Client: My target is a putative bacterial glycosyltransferase: MLPGRLCHADFFTARSAFFLISIHTMNLEPTGERMIVEHYHSSLEDYVIYVMHIATYNFAEQFTTGKRVLDYGCGSGYGSARISKTAAHVHAVDVADDAIAYASQHYAADNLDFHCCPPDSRLPFPDQSFDTVLSFQVFEHIQETAHYLSEIHRVLAPGGHLLLVTPDRSTRLLPFQSPWNRWHIREYSTNSLRRTLSRTFTDVQIQHMSGRQDVIGIELRRCAKVKWITLPFTLPFIPRFLRVKLLNVLHALRSKHQSSGPSQQFSFDESHITIAPNVQPSLNLVAVVRK

My starting design is an 87-residue minibinder: MEKKLIKPKSLEIPLENGYYVVESEVYFVNEENGVYLYLVEIKLNDGSENKFYVKKVNGKLYGAKSRYFYTKDKLPVYAKIKLKIPD

The two are predicted to dock like this:
Amino acid sequence: MLPGRLCHADFFTARSAFFLISIHTMNLEPTGERMIVEHYHSSLEDYVIYVMHIATYNFAEQFTTGKRVLDYGCGSGYGSARISKTAAHVHAVDVADDAIAYASQHYAADNLDFHCCPPDSRLPFPDQSFDTVLSFQVFEHIQETAHYLSEIHRVLAPGGHLLLVTPDRSTRLLPFQSPWNRWHIREYSTNSLRRTLSRTFTDVQIQHMSGRQDVIGIELRRCAKVKWITLPFTLPFIPRFLRVKLLNVLHALRSKHQSSGPSQQFSFDESHITIAPNVQPSLNLVAVVRK
Amino acid sequence: MEKKLIKPKSLEIPLENGYYVVESEVYFVNEENGVYLYLVEIKLNDGSENKFYVKKVNGKLYGAKSRYFYTKDKLPVYAKIKLKIPD
């Protein structure tokens, strides 16, 4: 009798070998766009970004509690897991296989499911499946915005909400400057975001993210420095492929001079971030969109 | 080293619209504190490749609910039978 005909519960392979190789192959490198909680406590600048992400998910709780939620672009899964504690159900989607692997390993709940979906794919959900869709720090990466918004519109139930958070270009870029973040295809102003969302949705309200001066000032000063340093590479007549190439070189040089410090304790938290209409200076745009 | 657990060569899993699974492989990824993580890799008859994670905690599977797979056209097609981790 060949081994393949038996019940195979006992044939799962030695986990030690897979564990070692899987950790190596699934080691998630920090990027400017993915939240890995451990890395955000190693510097003041990274901690402000972490605090803004937490404030974003706290703001979202009023729309996610007791609701069917899609977290579209979940990254490491931290925020999805956070809202799953009070939501009816959370489906969390990302294009990055390594992010979904990380999220699947670190977060489990009966009402939380992670999905790796290809870019520009049709979402694997029926029409009107969700009461709330979250799009946090994703829209600046989307090439095909019309398709992206049409899929969100399709899967939202009538009267459902899209919460979309994206960087506010007004505090990050000069008027004609292309993004200095090499991962961003474009960055939006209040007016340009409203215009873009209004092509698909009719009820668009845009709020702003600001906060206590000493907290948001950390990010504002960082962005102001990077804005001026990168200006020669971010002029509007420079093709994107060349801009990204030059920014990659600059990033590599700066990475050589930075080191991860030990975890630090900081004197502020997400309660010092404010999300409201017309607060200034604004770090992020917060669109509240109703279907 | 990832190891293939069992390859169900003789089993074709029918999907919508004339699609079916031609290959499936299950890899043990790791275990932490009683949580077992598996990677399932699927190949459809159109040559498209799909993967998803299944987590086992206290004998219960997570991520094994609705089964869909992407075609080459980035459209999801659904299985009408439950997929399971081969023994």

How does it sit?

Consultant: All structures and binding changes here are computed, not measured. The binder lays its strands across a target helix. Binder Tyr53 rests on target Asp97, Ile100, Ala101 and Ser104, with binder Leu37 and Lys55 further along. Binder Lys51 and Lys60 form salt bridges with target Asp97 and Asp110, respectively. Binder Tyr68, Tyr70, Leu75 and Pro76 meet the target loop around Arg122 and Pro124. Each mutant is compared with the parent sequence, meaning the best design so far.

Client: Is K74G predicted to gain or lose affinity?

Consultant: Binder Lys74, on strand 7, only grazes target Ser121 and Arg122. The mutant is predicted to lose affinity, so the parent stays. It has no reliable placement on the target. Glycine adds backbone freedom, which may loosen the strand in this sequence.

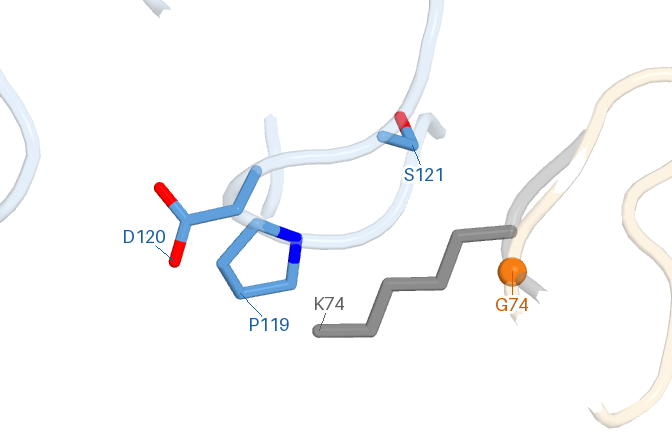
K74G is overlaid on the parent pose near target Pro119, Asp120 and Ser121, with the old side chain gray, the new residue orange and the target's residues blue. Here and below, any dashes link polar atoms that lie close in one sampled model; only those that persist from model to model count as bonds in the text.

Client: Suppose I expect Y78W to make a better binder. Do you agree?

Consultant: Binder Tyr78, also on strand 7, has no lasting contact with the target. I disagree: predicted binding is far worse, and the docking is uncertain. The larger ring may be hard to accommodate.

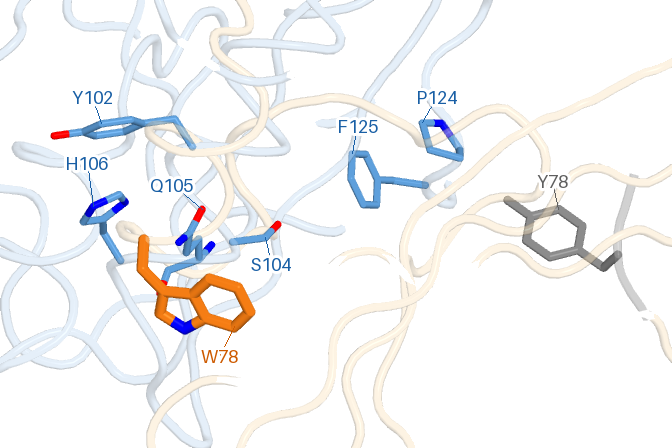
Y78W is overlaid on the parent pose, with target Gln105, His106, Pro124 and Phe125.

Client: What is the prediction for Y53M: tighter, looser or the same?

Consultant: Binder Tyr53, on strand 4, hydrogen-bonds to target Asp97 and covers Ile100, Ala101 and Ser104. Much looser, by prediction, with no dependable pose. Methionine offers neither the flat ring nor the hydroxyl, and this partly polar helix face probably suits both.

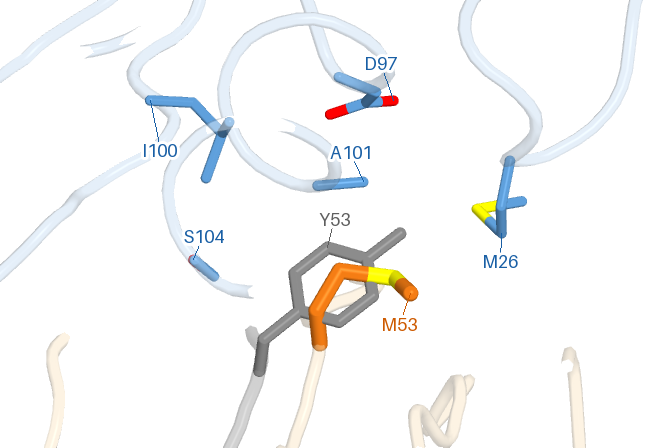
Y53M is shown with target Asp97, Ile100, Ala101 and Ser104.

Client: What does K65M do to the computed affinity?

Consultant: Lys65, in a binder loop, just brushes target Asp110. The change reduces predicted affinity and leaves the new contacts unclear. Removing a positive charge near that aspartate may weaken an attraction that needs no close contact.

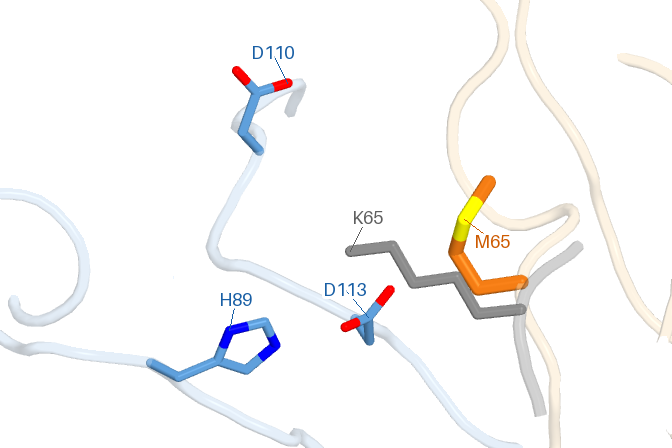
K65M is shown with target His89, Asp110 and Asp113.

Client: Would you expect a gain or a loss from K3E+Y53W+Y70I?

Consultant: Binder Lys3 lies in a loop without a regular partner, and Tyr53 sits on the target helix. Binder Tyr70, on strand 6, touches target Cys117, Pro118, Arg122 and Pro124 and hydrogen-bonds to the Arg122 backbone. I expect a large loss, and no clear binding mode emerges. Both tyrosine hydroxyls disappear, but the blame cannot be assigned to one change.

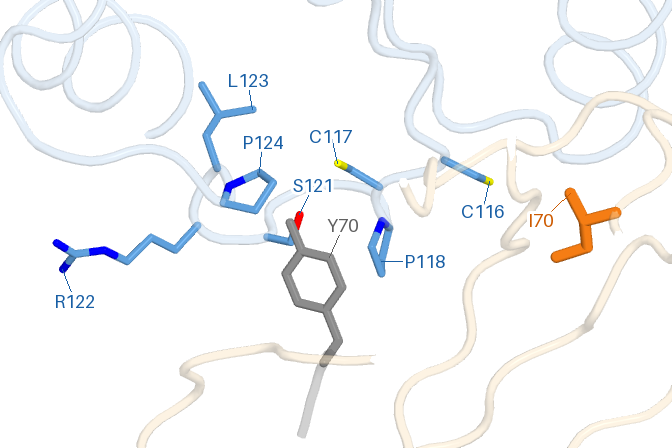
Y70I is overlaid on the parent pose beside target Cys117, Pro118, Arg122 and Pro124.

Client: Agree or disagree: M1V+F28E+D87L is predicted to bind more tightly than the parent sequence.

Consultant: Binder Met1 and Asp87 are the chain ends and Phe28 is on strand 2; none consistently touches the target. Disagree; it is modelled to bind far worse, without a settled position. The contacts don't explain this, though exchanging a strand's phenylalanine for a charged residue could disturb the fold.

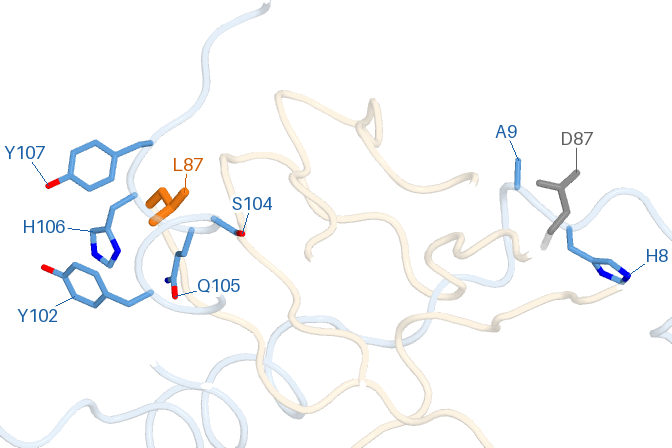
D87L is overlaid on the parent pose, with target Tyr102, Gln105, His106 and Tyr107.

Client: Is E32N modelled as tighter, looser or unchanged?

Consultant: Binder Glu32, on strand 2, lightly touches target Gln105. Looser, the prediction says, and its placement is unreliable. Asparagine is shorter and neutral, so reach or charge may matter here.

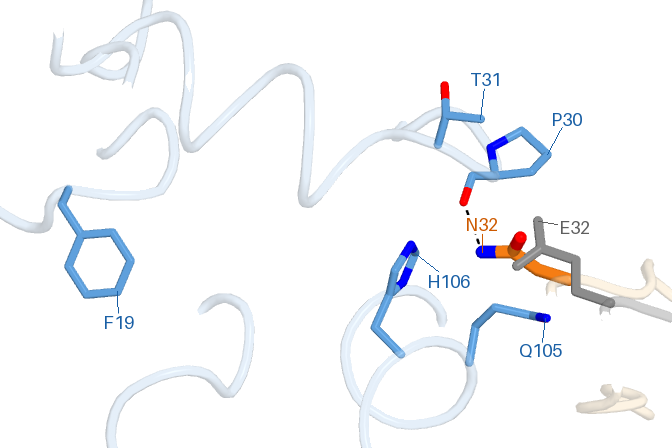
E32N is shown with target Gln105 and His106.

Client: How does E32D+Y53E+K56I affect predicted affinity?

Consultant: Binder Glu32 skims target Gln105, binder Tyr53 bonds to target Asp97, and binder Lys56, on strand 4, has no stable partner. Computed affinity drops sharply, with no trustworthy pose. Glutamate at 53 would remove the ring and could repel target Asp97, although the other changes may contribute. The starting design remains the parent sequence.

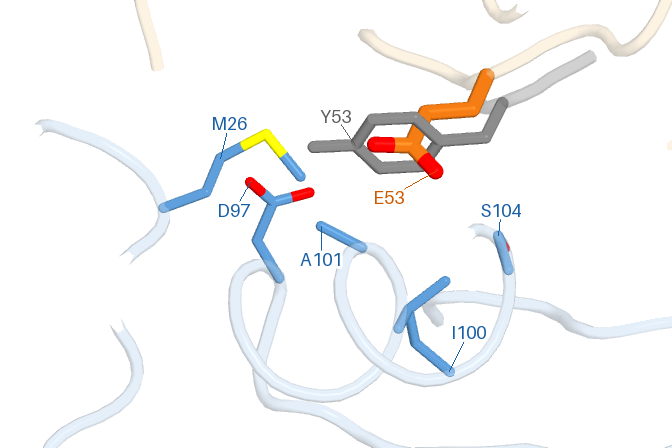
Y53E is overlaid on the parent pose against target Asp97, Ile100, Ala101 and Ser104.

Client: Is Y78L expected to gain affinity or lose it?

Consultant: Binder Tyr78 has no persistent target contact to give up. A gain is predicted, and this mutant becomes the parent sequence. Leu78 makes no lasting contact either, but the binder shifts, and its Tyr70 leaves target Cys117 and Pro118. Since tryptophan fares far worse, a smaller hydrophobic side chain may help the binder settle, an indirect effect at most.

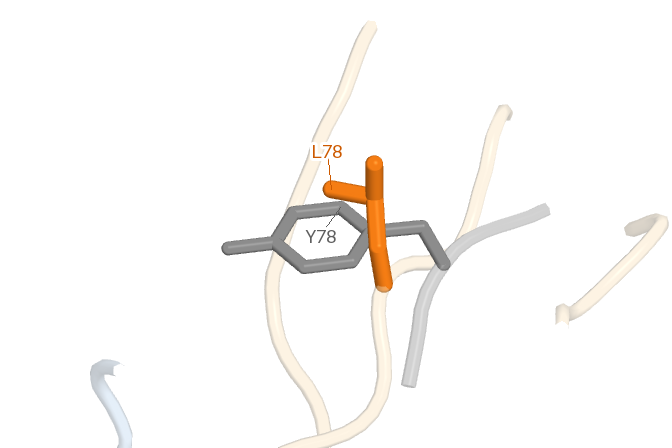
Y78L is shown with the old binder laid onto the new pose and no target residue close enough to draw.

Client: Say I call E32D+R67G+P76I an improvement. Would you agree?

Consultant: In the new parent, binder Glu32 touches target Leu28. Binder Arg67, on strand 6, hydrogen-bonds to target His115 and the Phe114 backbone, while binder Pro76 nestles against target Pro124, Phe125 and Pro126. I would disagree; predicted binding is far weaker and the pose unresolved. Losing the arginine's bonds or the proline's fit could be responsible, but neither change is isolated.

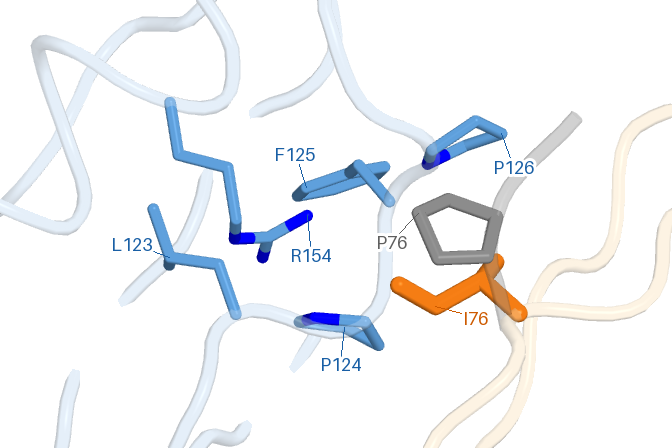
P76I is shown with target Pro124, Phe125 and Pro126.

Client: What is the verdict on L37T?

Consultant: Binder Leu37, on strand 3, leans on target Ala101, Ser104 and Gln105. Much looser in the prediction, with no dependable contacts to describe. Threonine is shorter and more polar, and probably cannot cover the surface around that small alanine.

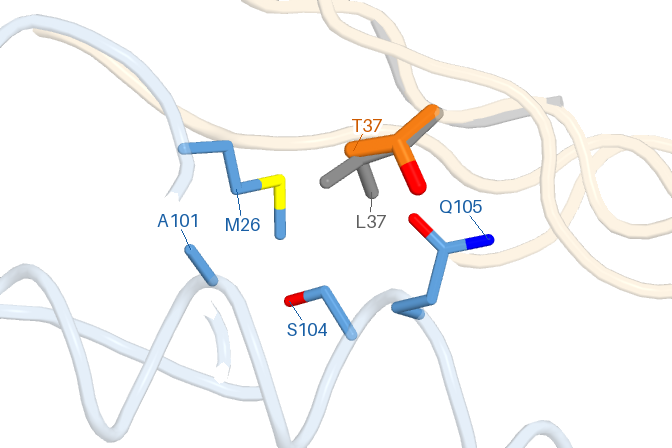
L37T is overlaid on the parent pose beside target Ala101, Ser104 and Gln105.

Client: What does E49Y+Y70L+K74G do to the modelled affinity?

Consultant: Binder Glu49, on strand 4, has no regular target partner. Binder Tyr70 lies along target Arg122, Leu123 and Pro124, hydrogen-bonding to Ser121 and the Arg122 backbone. Binder Lys74 hardly reaches that arginine. Predicted affinity rises greatly, and all three changes enter the parent sequence.

The binder shifts again. Its Leu70 rests on target Arg122 and Pro124, its Gly74 backbone hydrogen-bonds to that arginine, and its Leu75 loses contact with it. Binder Tyr49 finds no steady partner. Smaller residues may let the backbone approach the target loop. Yet K74G alone is unfavorable in the starting design, so any benefit from it seems to depend on context, and no single change earns the credit.

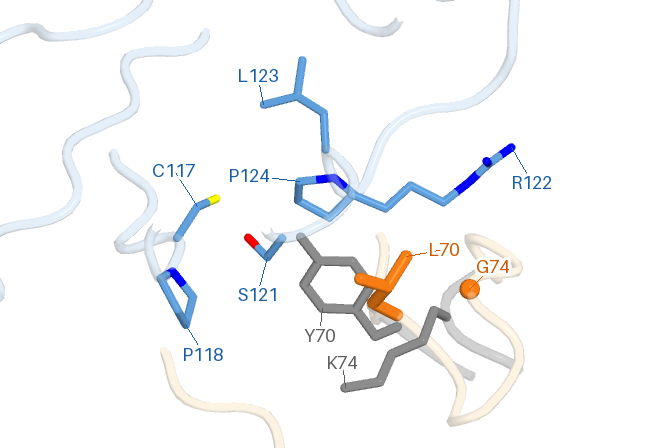
Y70L and K74G are shown with target Ser121, Arg122, Leu123 and Pro124.

Client: Is D73S expected to gain or lose affinity?

Consultant: Asp73, in a binder loop, doesn't steadily engage the target. Likely neither; predicted affinity holds, and the parent is kept. Serine is equally unengaged, which suggests the charge matters little.

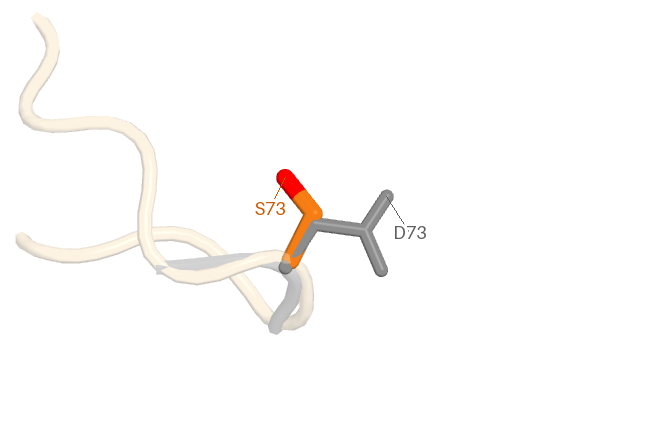
D73S is shown with the old binder laid onto the new pose and no target residue within drawing range.

Client: My claim is that Y68R improves predicted binding. Agree or disagree?

Consultant: Binder Tyr68, on strand 6, now lies against target Pro126. Disagree; the mutant is computed to bind far worse. Arg68 still touches that proline, but the pose moves and binder Lys51 meets target Cys116. Aromatic rings stack well on proline, and a flexible, charged chain is probably a poor substitute.

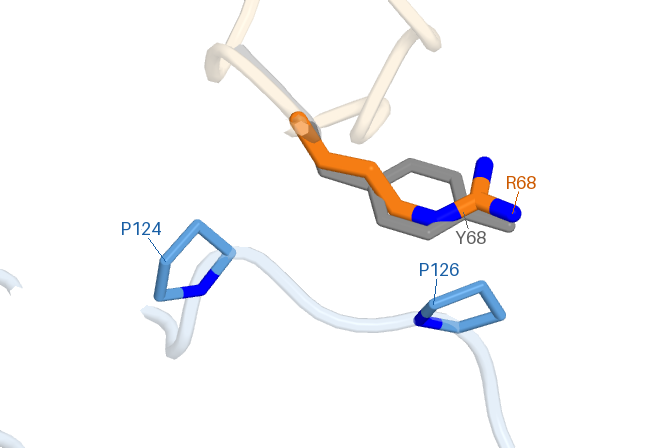
Y68R is shown with target Pro124 and Pro126.

Client: Is predicted binding tighter, looser or the same for V57E?

Consultant: Binder Val57, on strand 4, makes no sustained target contact. Tighter, by prediction, so V57E joins the parent sequence. Glu57 makes none either, but binder Lys55 moves its hydrogen bond from the backbone of target Gln105 to that of Ala108. The new charge may help orient this lysine, though the contacts don't establish the cause.

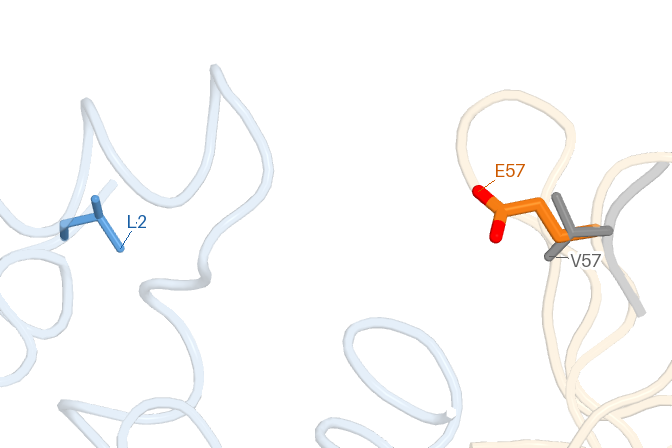
V57E is shown with target Leu2.

Client: What happens to the computed affinity with V35L?

Consultant: Binder Val35, on strand 3, touches target Gln105 and hydrogen-bonds to it through its own backbone. Modelled affinity is about unchanged, so valine stays. Leu35 keeps both interactions and reaches target His106. Binder Tyr62 picks up target Asp110, while binder Leu70 loses target Arg122. These differences may cancel, and either side chain allows the backbone bond.

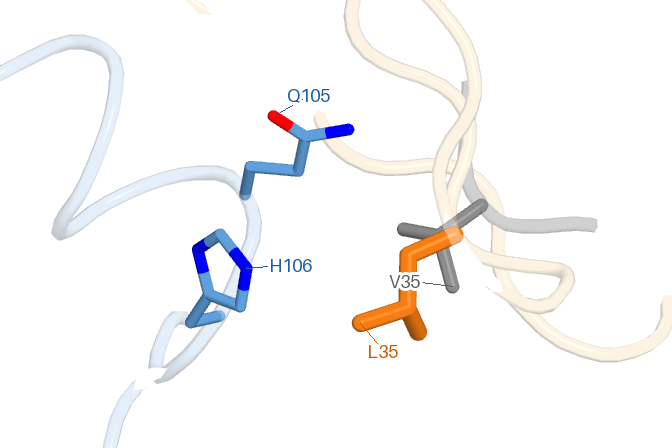
V35L is shown with target Gln105 and His106.

Client: Which design is best overall?

Consultant: The one carrying E49Y+V57E+Y70L+K74G+Y78L, which is predicted to bind far better than the start and has a confidently modelled interface. Its sequence is: MEKKLIKPKSLEIPLENGYYVVESEVYFVNEENGVYLYLVEIKLNDGSYNKFYVKKENGKLYGAKSRYFLTKDGLPVLAKIKLKIPD

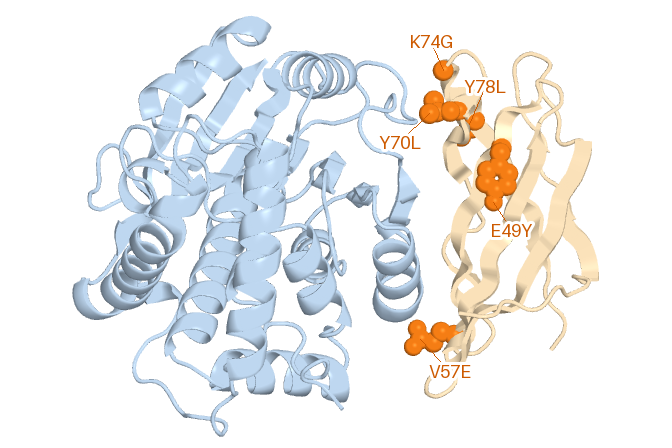
The final complex has the target in pale blue and the binder in pale orange, with side chains that differ from the start as orange spheres.

Client: What does this target want from a binder?

Consultant: On the target helix, the predictions favor binder Tyr53, with its ring on Ile100 and Ala101 and its hydrogen bond to Asp97, beside a hydrophobic binder Leu37. Around them they favor polar partners: binder Lys51 and Lys60 for target Asp97 and Asp110, binder Asn30 and the Val35 backbone for target Gln105, and binder Glu32 for target His106. Binder Lys55 and Tyr62 meet target Ala108, and binder Arg67 bonds to target Phe114 and His115. Many of these pairings rest on the modelled structure alone.

At the target loop from Arg122 to Pro126, the predictions favor an aromatic binder Tyr68 and a retained Pro76, with Leu70 and Gly74 supported only as a set with Tyr49. Away from direct contact, they prefer leucine at binder position 78 and glutamate at 57.

They argue against replacing binder Tyr53, and against threonine at 37, asparagine at 32, methionine at 65, arginine at 68 or tryptophan at 78. A position with little or no target contact should not be assumed free to change.